The surface covered by this binder lay across several helices of a bacterial HPt domain-containing protein. It was largely nonpolar, built from phenylalanine, leucine and methionine side chains, with polar groups such as tyrosine, histidine and asparagine among them.

Target sequence: MTNGQSIKQIKQYLFEQFSLTEEQIETMLPGFISTLVSHMQNLENALVENNPTTMGRAAHTIKGAFLNLGLEECAQTASLIEEKGKAGDMTTDFQKLINDLRCCLDPVISPLQPE

Starting binder sequence: GPSLYRLPFKDEDGNEFVILSKDKKEVAKVLRKRFKSKEAAKIAILKYLAVAGTFAKEVYNELAK

Predicted starting complex, target first:
């Protein structure tokens, strides 16, 4: 489990940015994770549909969620997908980029390390 | 992208309400009125970080003023 981001990074970000208590963060966290899963599914669906406009919008949406939860590395990958999708660059291996993103996000959305 | 946010909330008494707005100041004003404290209003909007996070942060900052 290397090269991914973690729930600890989200918790640290929320504590530093909003002064949230551990209890408040724990209460909010399941909703954030569920939303990230949904955003990831929407992005993968856009790839299956091969629709550059939808892909760009889906990538933009998940990038915003990553930045607002302090997941900067995942946001960088999402930003690249957004850029290439909006440009219509069909030489881009979008499946590889989405796989990279899933690997980055996997420690957050499929935790093997419960609280 | 959406030009208007639909934001359901539940206040401390269990009463549900919806704010339909694109204006961070309008949302902050309603939240400050409906929740018993500024801190409760801040917590309520932060639940939207993953869905409408940039807008949620803007409302949070308005509440912090």
């Amino acid at each position: 489990m290397t090269n991914g981001q973690s729930i600890k990074q989200i918790k640290q970000y929320l504590f530093e940015q909003f002064s949230l208590t551990e209890e408040q963060i724990e209460t909010m966290l399941p909703g954030f994770i569920s939303t990230l899963v949904s955003h990831m599914q929407n992005l993968e669906n856009a790839l299956v549909e091969n629709n550059p406009t939808t892909m760009g919008r889906a990538a933009h949406t998940i990038k915003g969620a990553f930045l607002n939860l302090g997941l900067e590395e995942c946001a960088q990958t999402a930003s690249l997908i957004e850029e290439k999708g909006k440009a219509g660059d069909m030489t881009t291996d979008f499946q590889k980029l989405i796989n990279d993103l899933r690997c980055c996000l996997d420690p957050v959305i499929s935790p093997l390390q419960p609280e | 992208g959406p030009s208007l946010y639909r934001l359901p909330f539940k206040d401390e008494d269990g009463n549900e309400f919806v704010i339909l707005s694109k204006d961070k100041k309008e949302v902050a004003k309603v939240l400050r009125k409906r929740f018993k404290s500024k801190e409760a209003a801040k917590i309520a909007i932060l639940k939207y970080l993953a869905v409408a996070g940039t807008f949620a942060k803007e409302v949070y900052n308005e509440l912090a003023k």

The binder was a 65-residue miniprotein that met the target with its second helix, its third helix and the loop between them. In helix 2, I43 lay against target Q24 and M28, and L46 against target F18 and L20. The loop contributed L49 and A50, while helix 3 contributed K57 and Y60.

All structures and changes in binding described here came from computation, not experiment. Each trial edited the best binder so far, called the incumbent, and was compared with it.

## Trial 1: L49M

Binder L49, in the loop, rested against target F18 and F32. Replacing it with methionine was predicted to diminish binding sharply. No reliable bound structure emerged, so the new contacts were unknown. Methionine is similarly nonpolar but unbranched and more flexible, and may have filled the space less well.

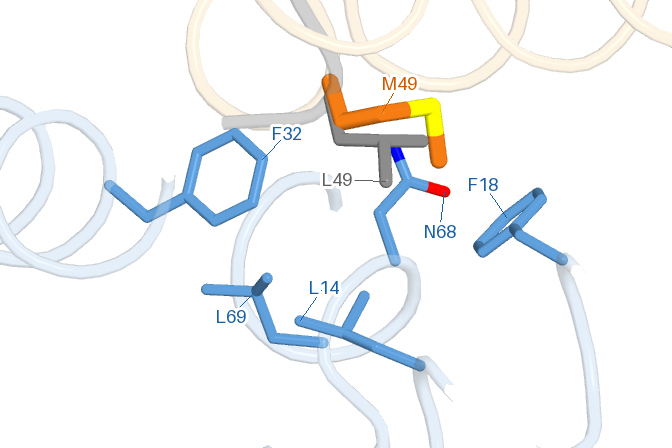
L49M near target F18 and F32, with the old side chain in gray, the new one in orange and target residues in blue. In every panel, a dashed line is a polar contact in that particular model; the text goes by what most predictions agree on, which may be fewer bonds.

## Trial 2: L46T

In helix 2, binder L46 touched target F18 and L20. The change to threonine was predicted to boost binding, and this variant became the incumbent.

T46 kept both contacts. Elsewhere, the backbones of binder L49 and G53 gained hydrogen bonds to target N68, and L49 also settled against that residue, although binder K57 lost a hydrogen bond to target Y13. The shorter side chain may have let the neighboring loop seat more favorably.

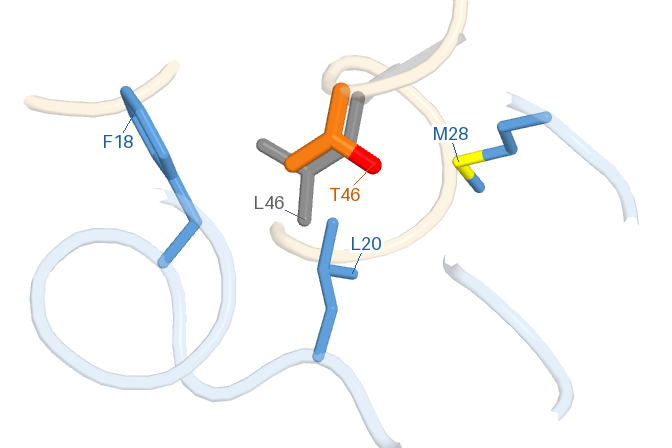
L46T beside target F18, L20 and M28.

## Trial 3: A50L

Binder A50, in the loop, contacted target F32 and T35, and its backbone hydrogen-bonded to target H39. Leucine here was predicted to be tolerated, with no clear gain, and the incumbent stayed.

L50 reached farther, to target L36, A65 and L69, but binder V51 lost contact with target T35. The extra nonpolar burial may have been offset by the cost of accommodating a long side chain.

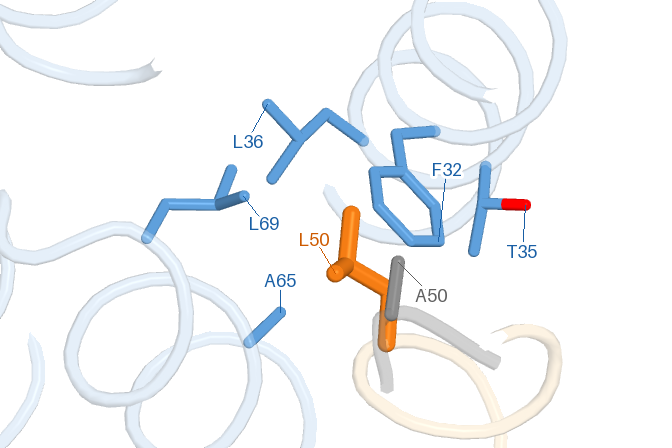
A50L among target F32, T35, L36, A65 and L69.

## Trial 4: A50Q

The same alanine, next to target F32 and T35, was changed to glutamine. This edit was predicted to be severely damaging.

Q50 reached target A65 and L69 and hydrogen-bonded to the A65 backbone, while binder T46 lost target F18 and binder V51 lost target T35. The new bond probably could not repay the cost of stripping water from an amide in a mostly nonpolar pocket.

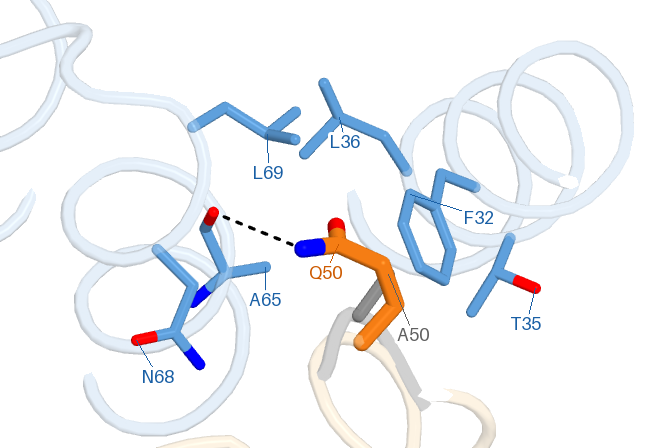
A50Q near target F32, T35, A65 and L69.

## Trial 5: L49F and V51P

Binder L49 now touched target F18 and N68, and binder V51, also in the loop, touched target T35. Phenylalanine and proline together were predicted to diminish binding greatly, and the complex could not be modelled with confidence. The ring may have been too bulky, or proline may have distorted the loop; the trial could not separate the two.

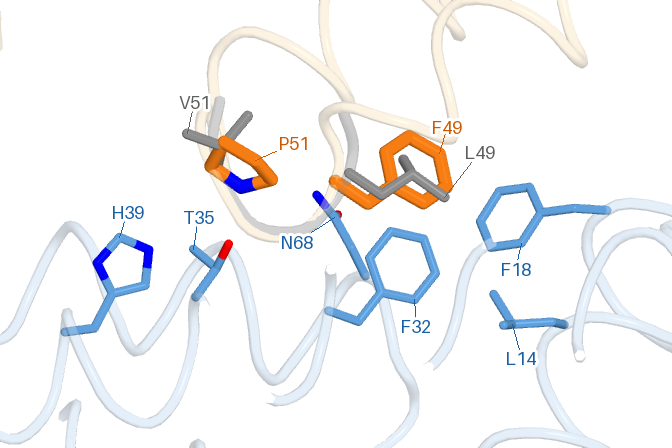
L49F and V51P near target F18, F32, T35 and N68.

## Trial 6: A50V

Valine replaced binder A50, the small residue facing target F32 and T35. The edit was predicted to be advantageous and was carried forward.

V50 added contacts with target L36, A65 and L69 and preserved the backbone hydrogen bond to target H39. It reached the same residues as leucine had, without costing binder V51 its contact. A compact, branched side chain seemed to fill the pocket without crowding it.

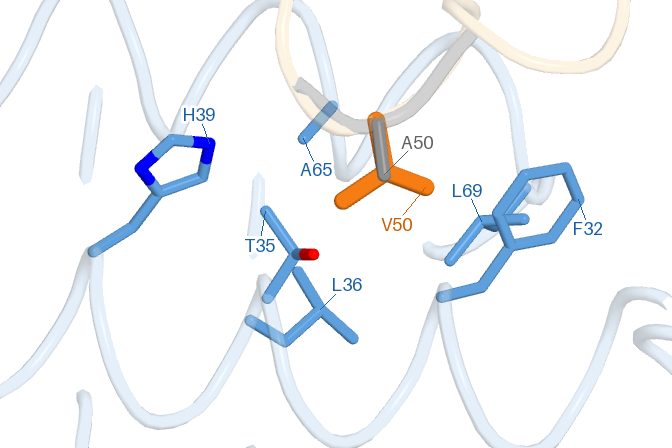
A50V among target F32, T35, L36, H39, A65 and L69.

## Trial 7: L49Y

Binder L49, lying against target F18 and N68, became tyrosine. A large loss of binding was predicted, with no dependable placement of the binder. A rigid ring bearing a hydroxyl probably did not fit the space that leucine had occupied.

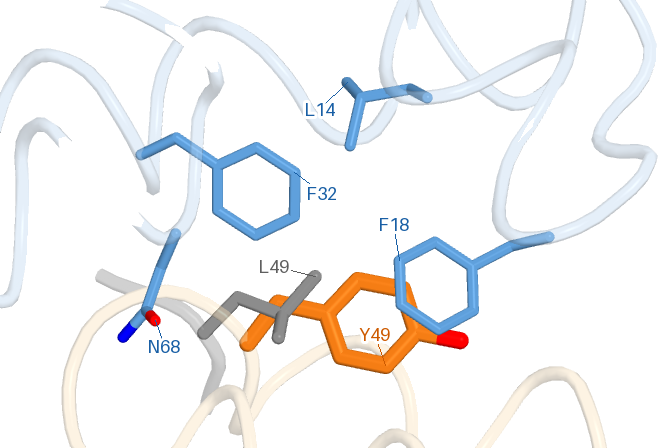
L49Y near target L14, F18, F32 and N68.

## Trial 8: V51T and K57R

Binder V51 touched target T35, while K57 in helix 3 by now touched only target F18. Changing them to threonine and arginine was predicted to boost binding, and both edits entered the incumbent.

T51 merely grazed target T35, H39 and T61. R57 hydrogen-bonded to target Y13, Q17 and N68 and lay against F18 and N68. Arginine's broad guanidinium group can bridge several polar partners, which made it a plausible source of the gain, but neither edit was tested alone.

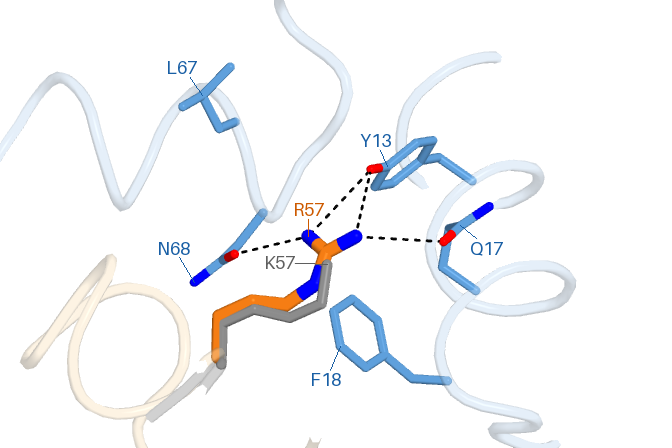
K57R beside target Y13, Q17, F18 and N68.

## Trial 9: T46L and R57K

Binder T46 contacted target F18 and L20, and binder R57 bridged target Y13, Q17 and N68. Restoring the original residues at both positions was predicted to be highly damaging.

K57 retained only its contact with target F18. L46 additionally reached target M28, as did binder K47, and binder L49 regained target F32. These nonpolar contacts apparently did not make up for the lost hydrogen bonds, a poorer fit at position 46, or both.

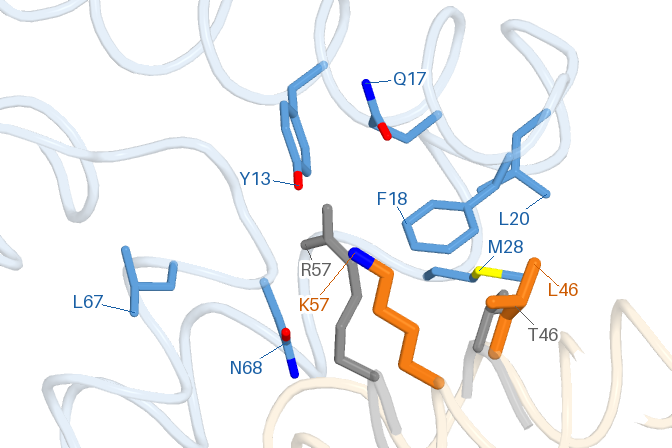
T46L and R57K near target Y13, Q17, F18, L20, M28 and N68.

## Trial 10: V50Y and R57S

Binder V50 occupied the pocket around target F32, L36 and L69, and binder R57 bonded to target Y13, Q17 and N68. With tyrosine and serine in their places, predicted binding fell steeply, and no credible complex was obtained. Tyrosine may have overfilled the pocket, and serine was probably too short to span arginine's partners. Either could have been responsible.

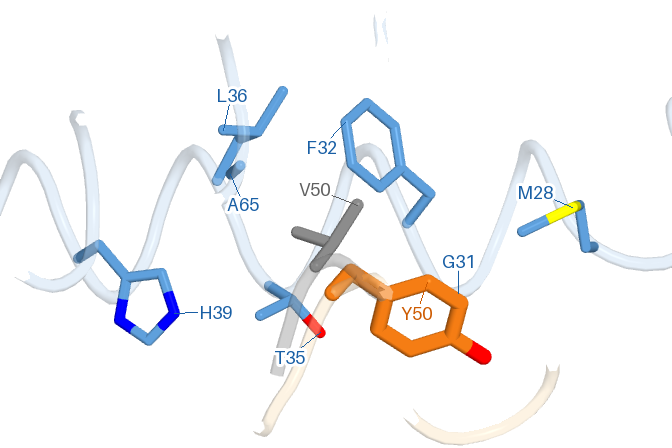
V50Y near target F32, T35, L36, H39 and A65.

## Trial 11: L49I

Binder L49, against target F18 and N68, was exchanged for its isomer isoleucine. The edit was predicted to diminish binding substantially.

I49 kept both contacts and the backbone hydrogen bond to N68, and added target F32, so the contacts did not explain the loss. Branching closer to the backbone may have strained the loop. Alongside methionine and tyrosine, this suggested that the position needed leucine's particular shape.

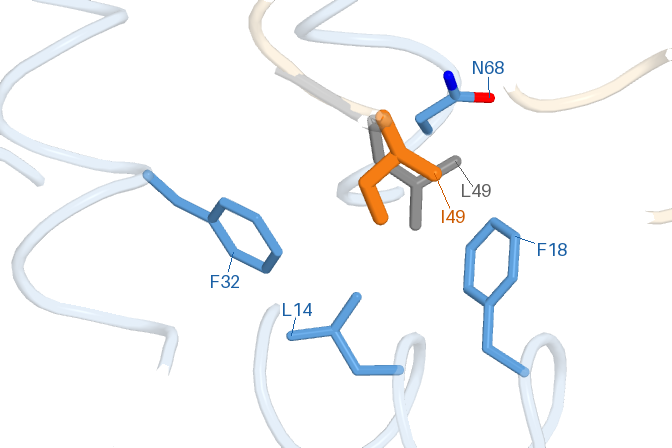
L49I beside target L14, F18, F32 and N68.

## Trial 12: V50L

Binder V50 touched target F32, T35, L36, A65 and L69. Lengthening it to leucine was predicted to diminish binding, and valine stayed.

L50 touched the same residues and kept the backbone bond to target H39, so the contacts alone gave no reason. A less comfortable fit would agree with the earlier trials, in which leucine only matched alanine whereas valine surpassed it.

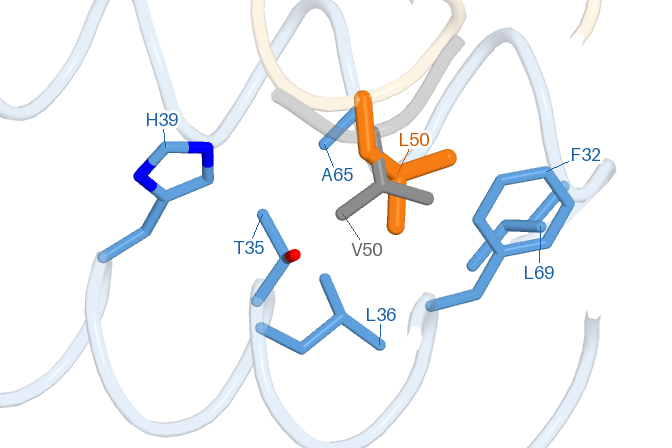
V50L among target F32, T35, L36, A65 and L69.

## Trial 13: E39T and V50F

Binder E39, in helix 2, had no lasting target contact, whereas binder V50 sat in the pocket beside target F32. Threonine and phenylalanine at these positions were predicted to be very damaging, leaving the binding arrangement uncertain. An oversized ring in the pocket was the likelier cause, although threonine could also have weakened the helix.

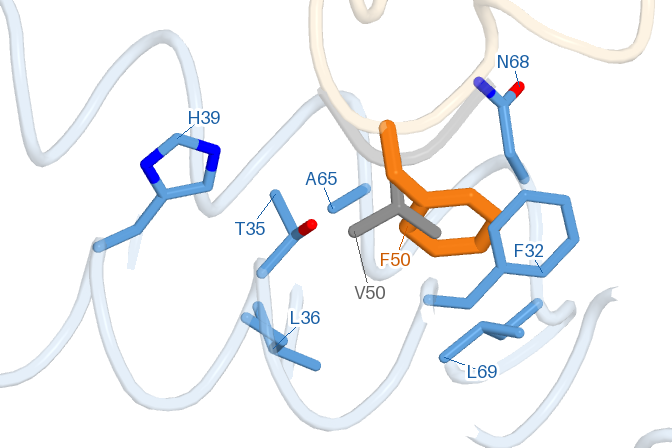
V50F near target F32, T35, L36, A65 and L69.

## Trial 14: Y60L

In helix 3, binder Y60 lay against target F18 and hydrogen-bonded to its backbone. Leucine in its place was predicted to diminish binding sharply.

L60 still touched F18 but had no hydroxyl to make the bond. Binder T46 also lost target F18, and binder R57 no longer rested against target N68. Tyrosine's ring and hydroxyl may therefore have steadied a wider part of the interface.

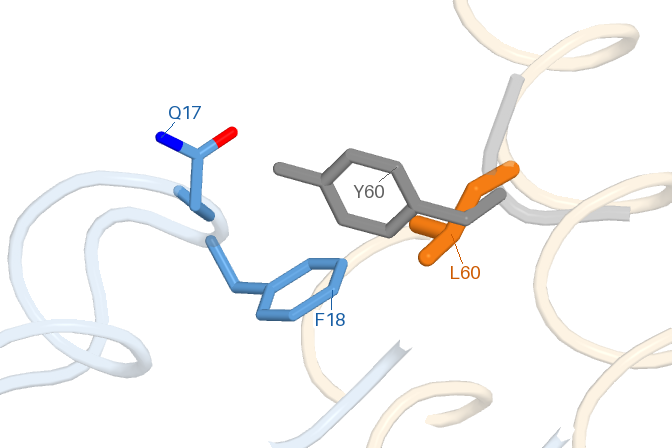
Y60L beside target Q17 and F18.

## Trial 15: T46L

Binder T46, touching target F18 and L20, was returned to leucine, this time alone. The reversal was predicted to be damaging, though less so than when paired with R57K.

L46 kept both contacts, while binder K47 gained target M28 and binder L49 gained target F32. Leucine probably shifted how the helix and loop sat on the target. The result supported threonine here and showed that added contacts need not improve predicted binding.

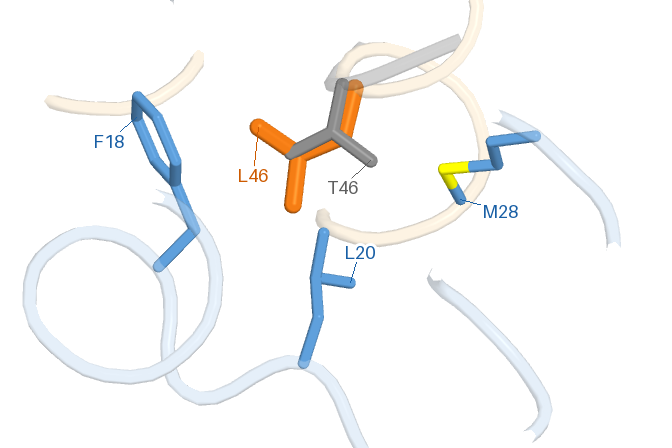
T46L beside target F18, L20 and M28.

## Trial 16: T54S

Binder T54, in helix 3, only brushed target H60, G64 and N68. Serine was predicted to be tolerated, and the incumbent was unchanged. S54 made the same glancing contacts, suggesting that threonine's extra methyl group contributed little.

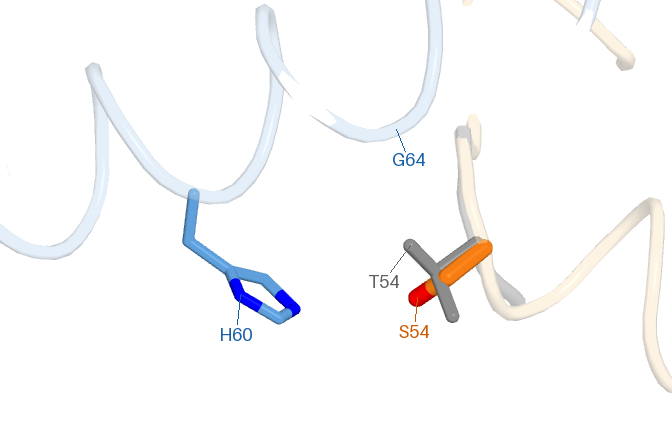
T54S near target H60 and G64.

## Trial 17: G53P and R57K

The backbone of binder G53, in the loop, hydrogen-bonded to target N68, and binder R57 bonded to target Y13, Q17 and N68. Proline and lysine together were predicted to leave binding about the same, and neither was adopted.

P53 kept the backbone bond and fitted against target T61, G64 and A65, while K57 touched only target F18. Proline's new contacts may have balanced the lost hydrogen bonds, or both edits may have mattered little.

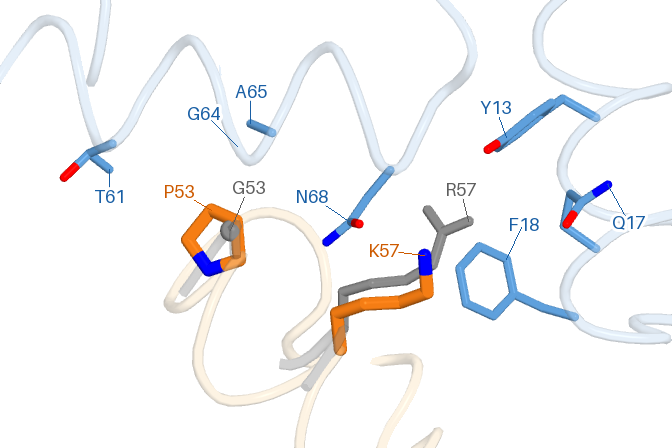
G53P and R57K near target Y13, Q17, F18, T61, G64, A65 and N68.

## Trial 18: E39Q and K47Y

In helix 2, binder E39 lacked a stable target partner, and binder K47 skimmed target M28 and F32. Glutamine and tyrosine were predicted to be tolerated without benefit, so the incumbent remained. Q39 lightly touched target S19, and Y47 lay against target M28. Both positions seemed peripheral to the interface.

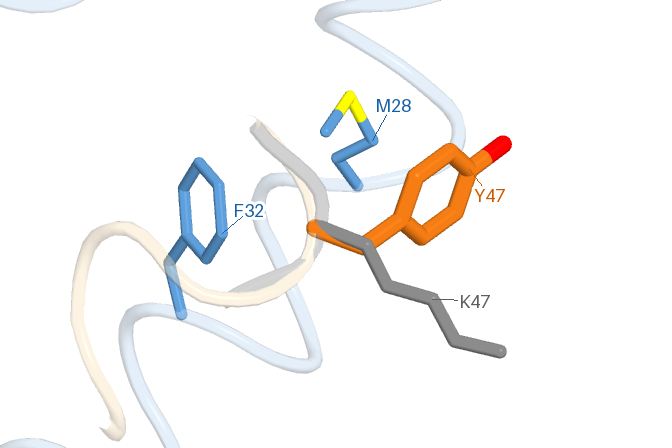
K47Y near target M28 and F32.

## Trial 19: L49E and V50Q

Binder L49 rested against target F18 and N68, and binder V50 filled the neighboring pocket. Glutamate and glutamine here were predicted to diminish binding drastically, and no trustworthy complex resulted. Burying a charge and an amide against nonpolar surface was probably costly. Glutamine had already fared poorly alone at position 50, but glutamate's share was unknown.

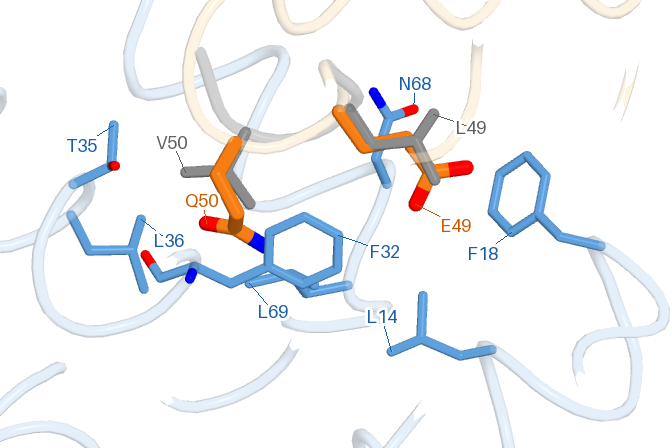
L49E and V50Q laid onto the incumbent's pose, near target F18, F32, L36, N68 and L69.

## What the target favored

The best design was the incumbent established in trial 8, carrying L46T, A50V, V51T and K57R. It was predicted to bind far better than the starting design, and its interface was modelled with confidence.

Final binder sequence: GPSLYRLPFKDEDGNEFVILSKDKKEVAKVLRKRFKSKEAAKIAITKYLVTAGTFAREVYNELAK

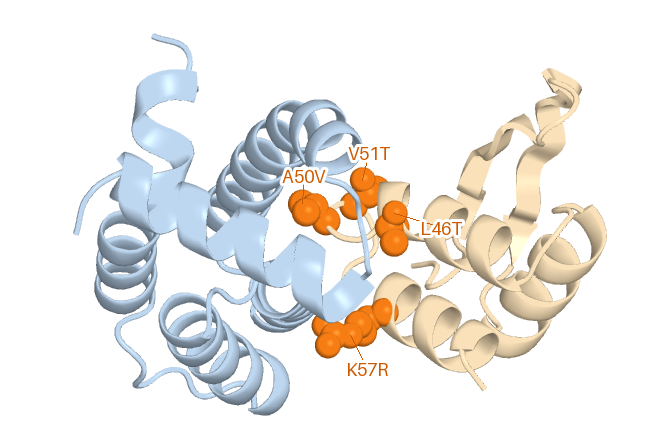
The final complex, with the target in pale blue, the binder in pale orange and side chains that differ from the start as orange spheres.

The predictions favored a binder that surrounded target F18, using positions 46, 49, 57 and 60. Position 46 did better with the small threonine than with leucine. Position 49 needed leucine over every alternative tried, and position 60 favored tyrosine, which offered both a ring for F18 and a hydroxyl for its backbone.

In the pocket formed by target F32, T35, L36, A65 and L69, the predictions favored a compact nonpolar residue at binder position 50, with valine ahead of alanine and leucine. The binder's loop backbone supplied hydrogen bonds, from position 50 to target H39 and from positions 49 and 53 to target N68. Arginine at position 57 added bonds to target Y13, Q17 and N68, although its own contribution was never isolated. Binder positions 39, 47 and 54 appeared more permissive.

The changes to avoid, on these predictions, were aromatic or polar side chains at positions 49 and 50, even conservative replacements of L49, and loss of the tyrosine at position 60. Side chains of the appropriate size and shape were favored over those that simply touched more of the target.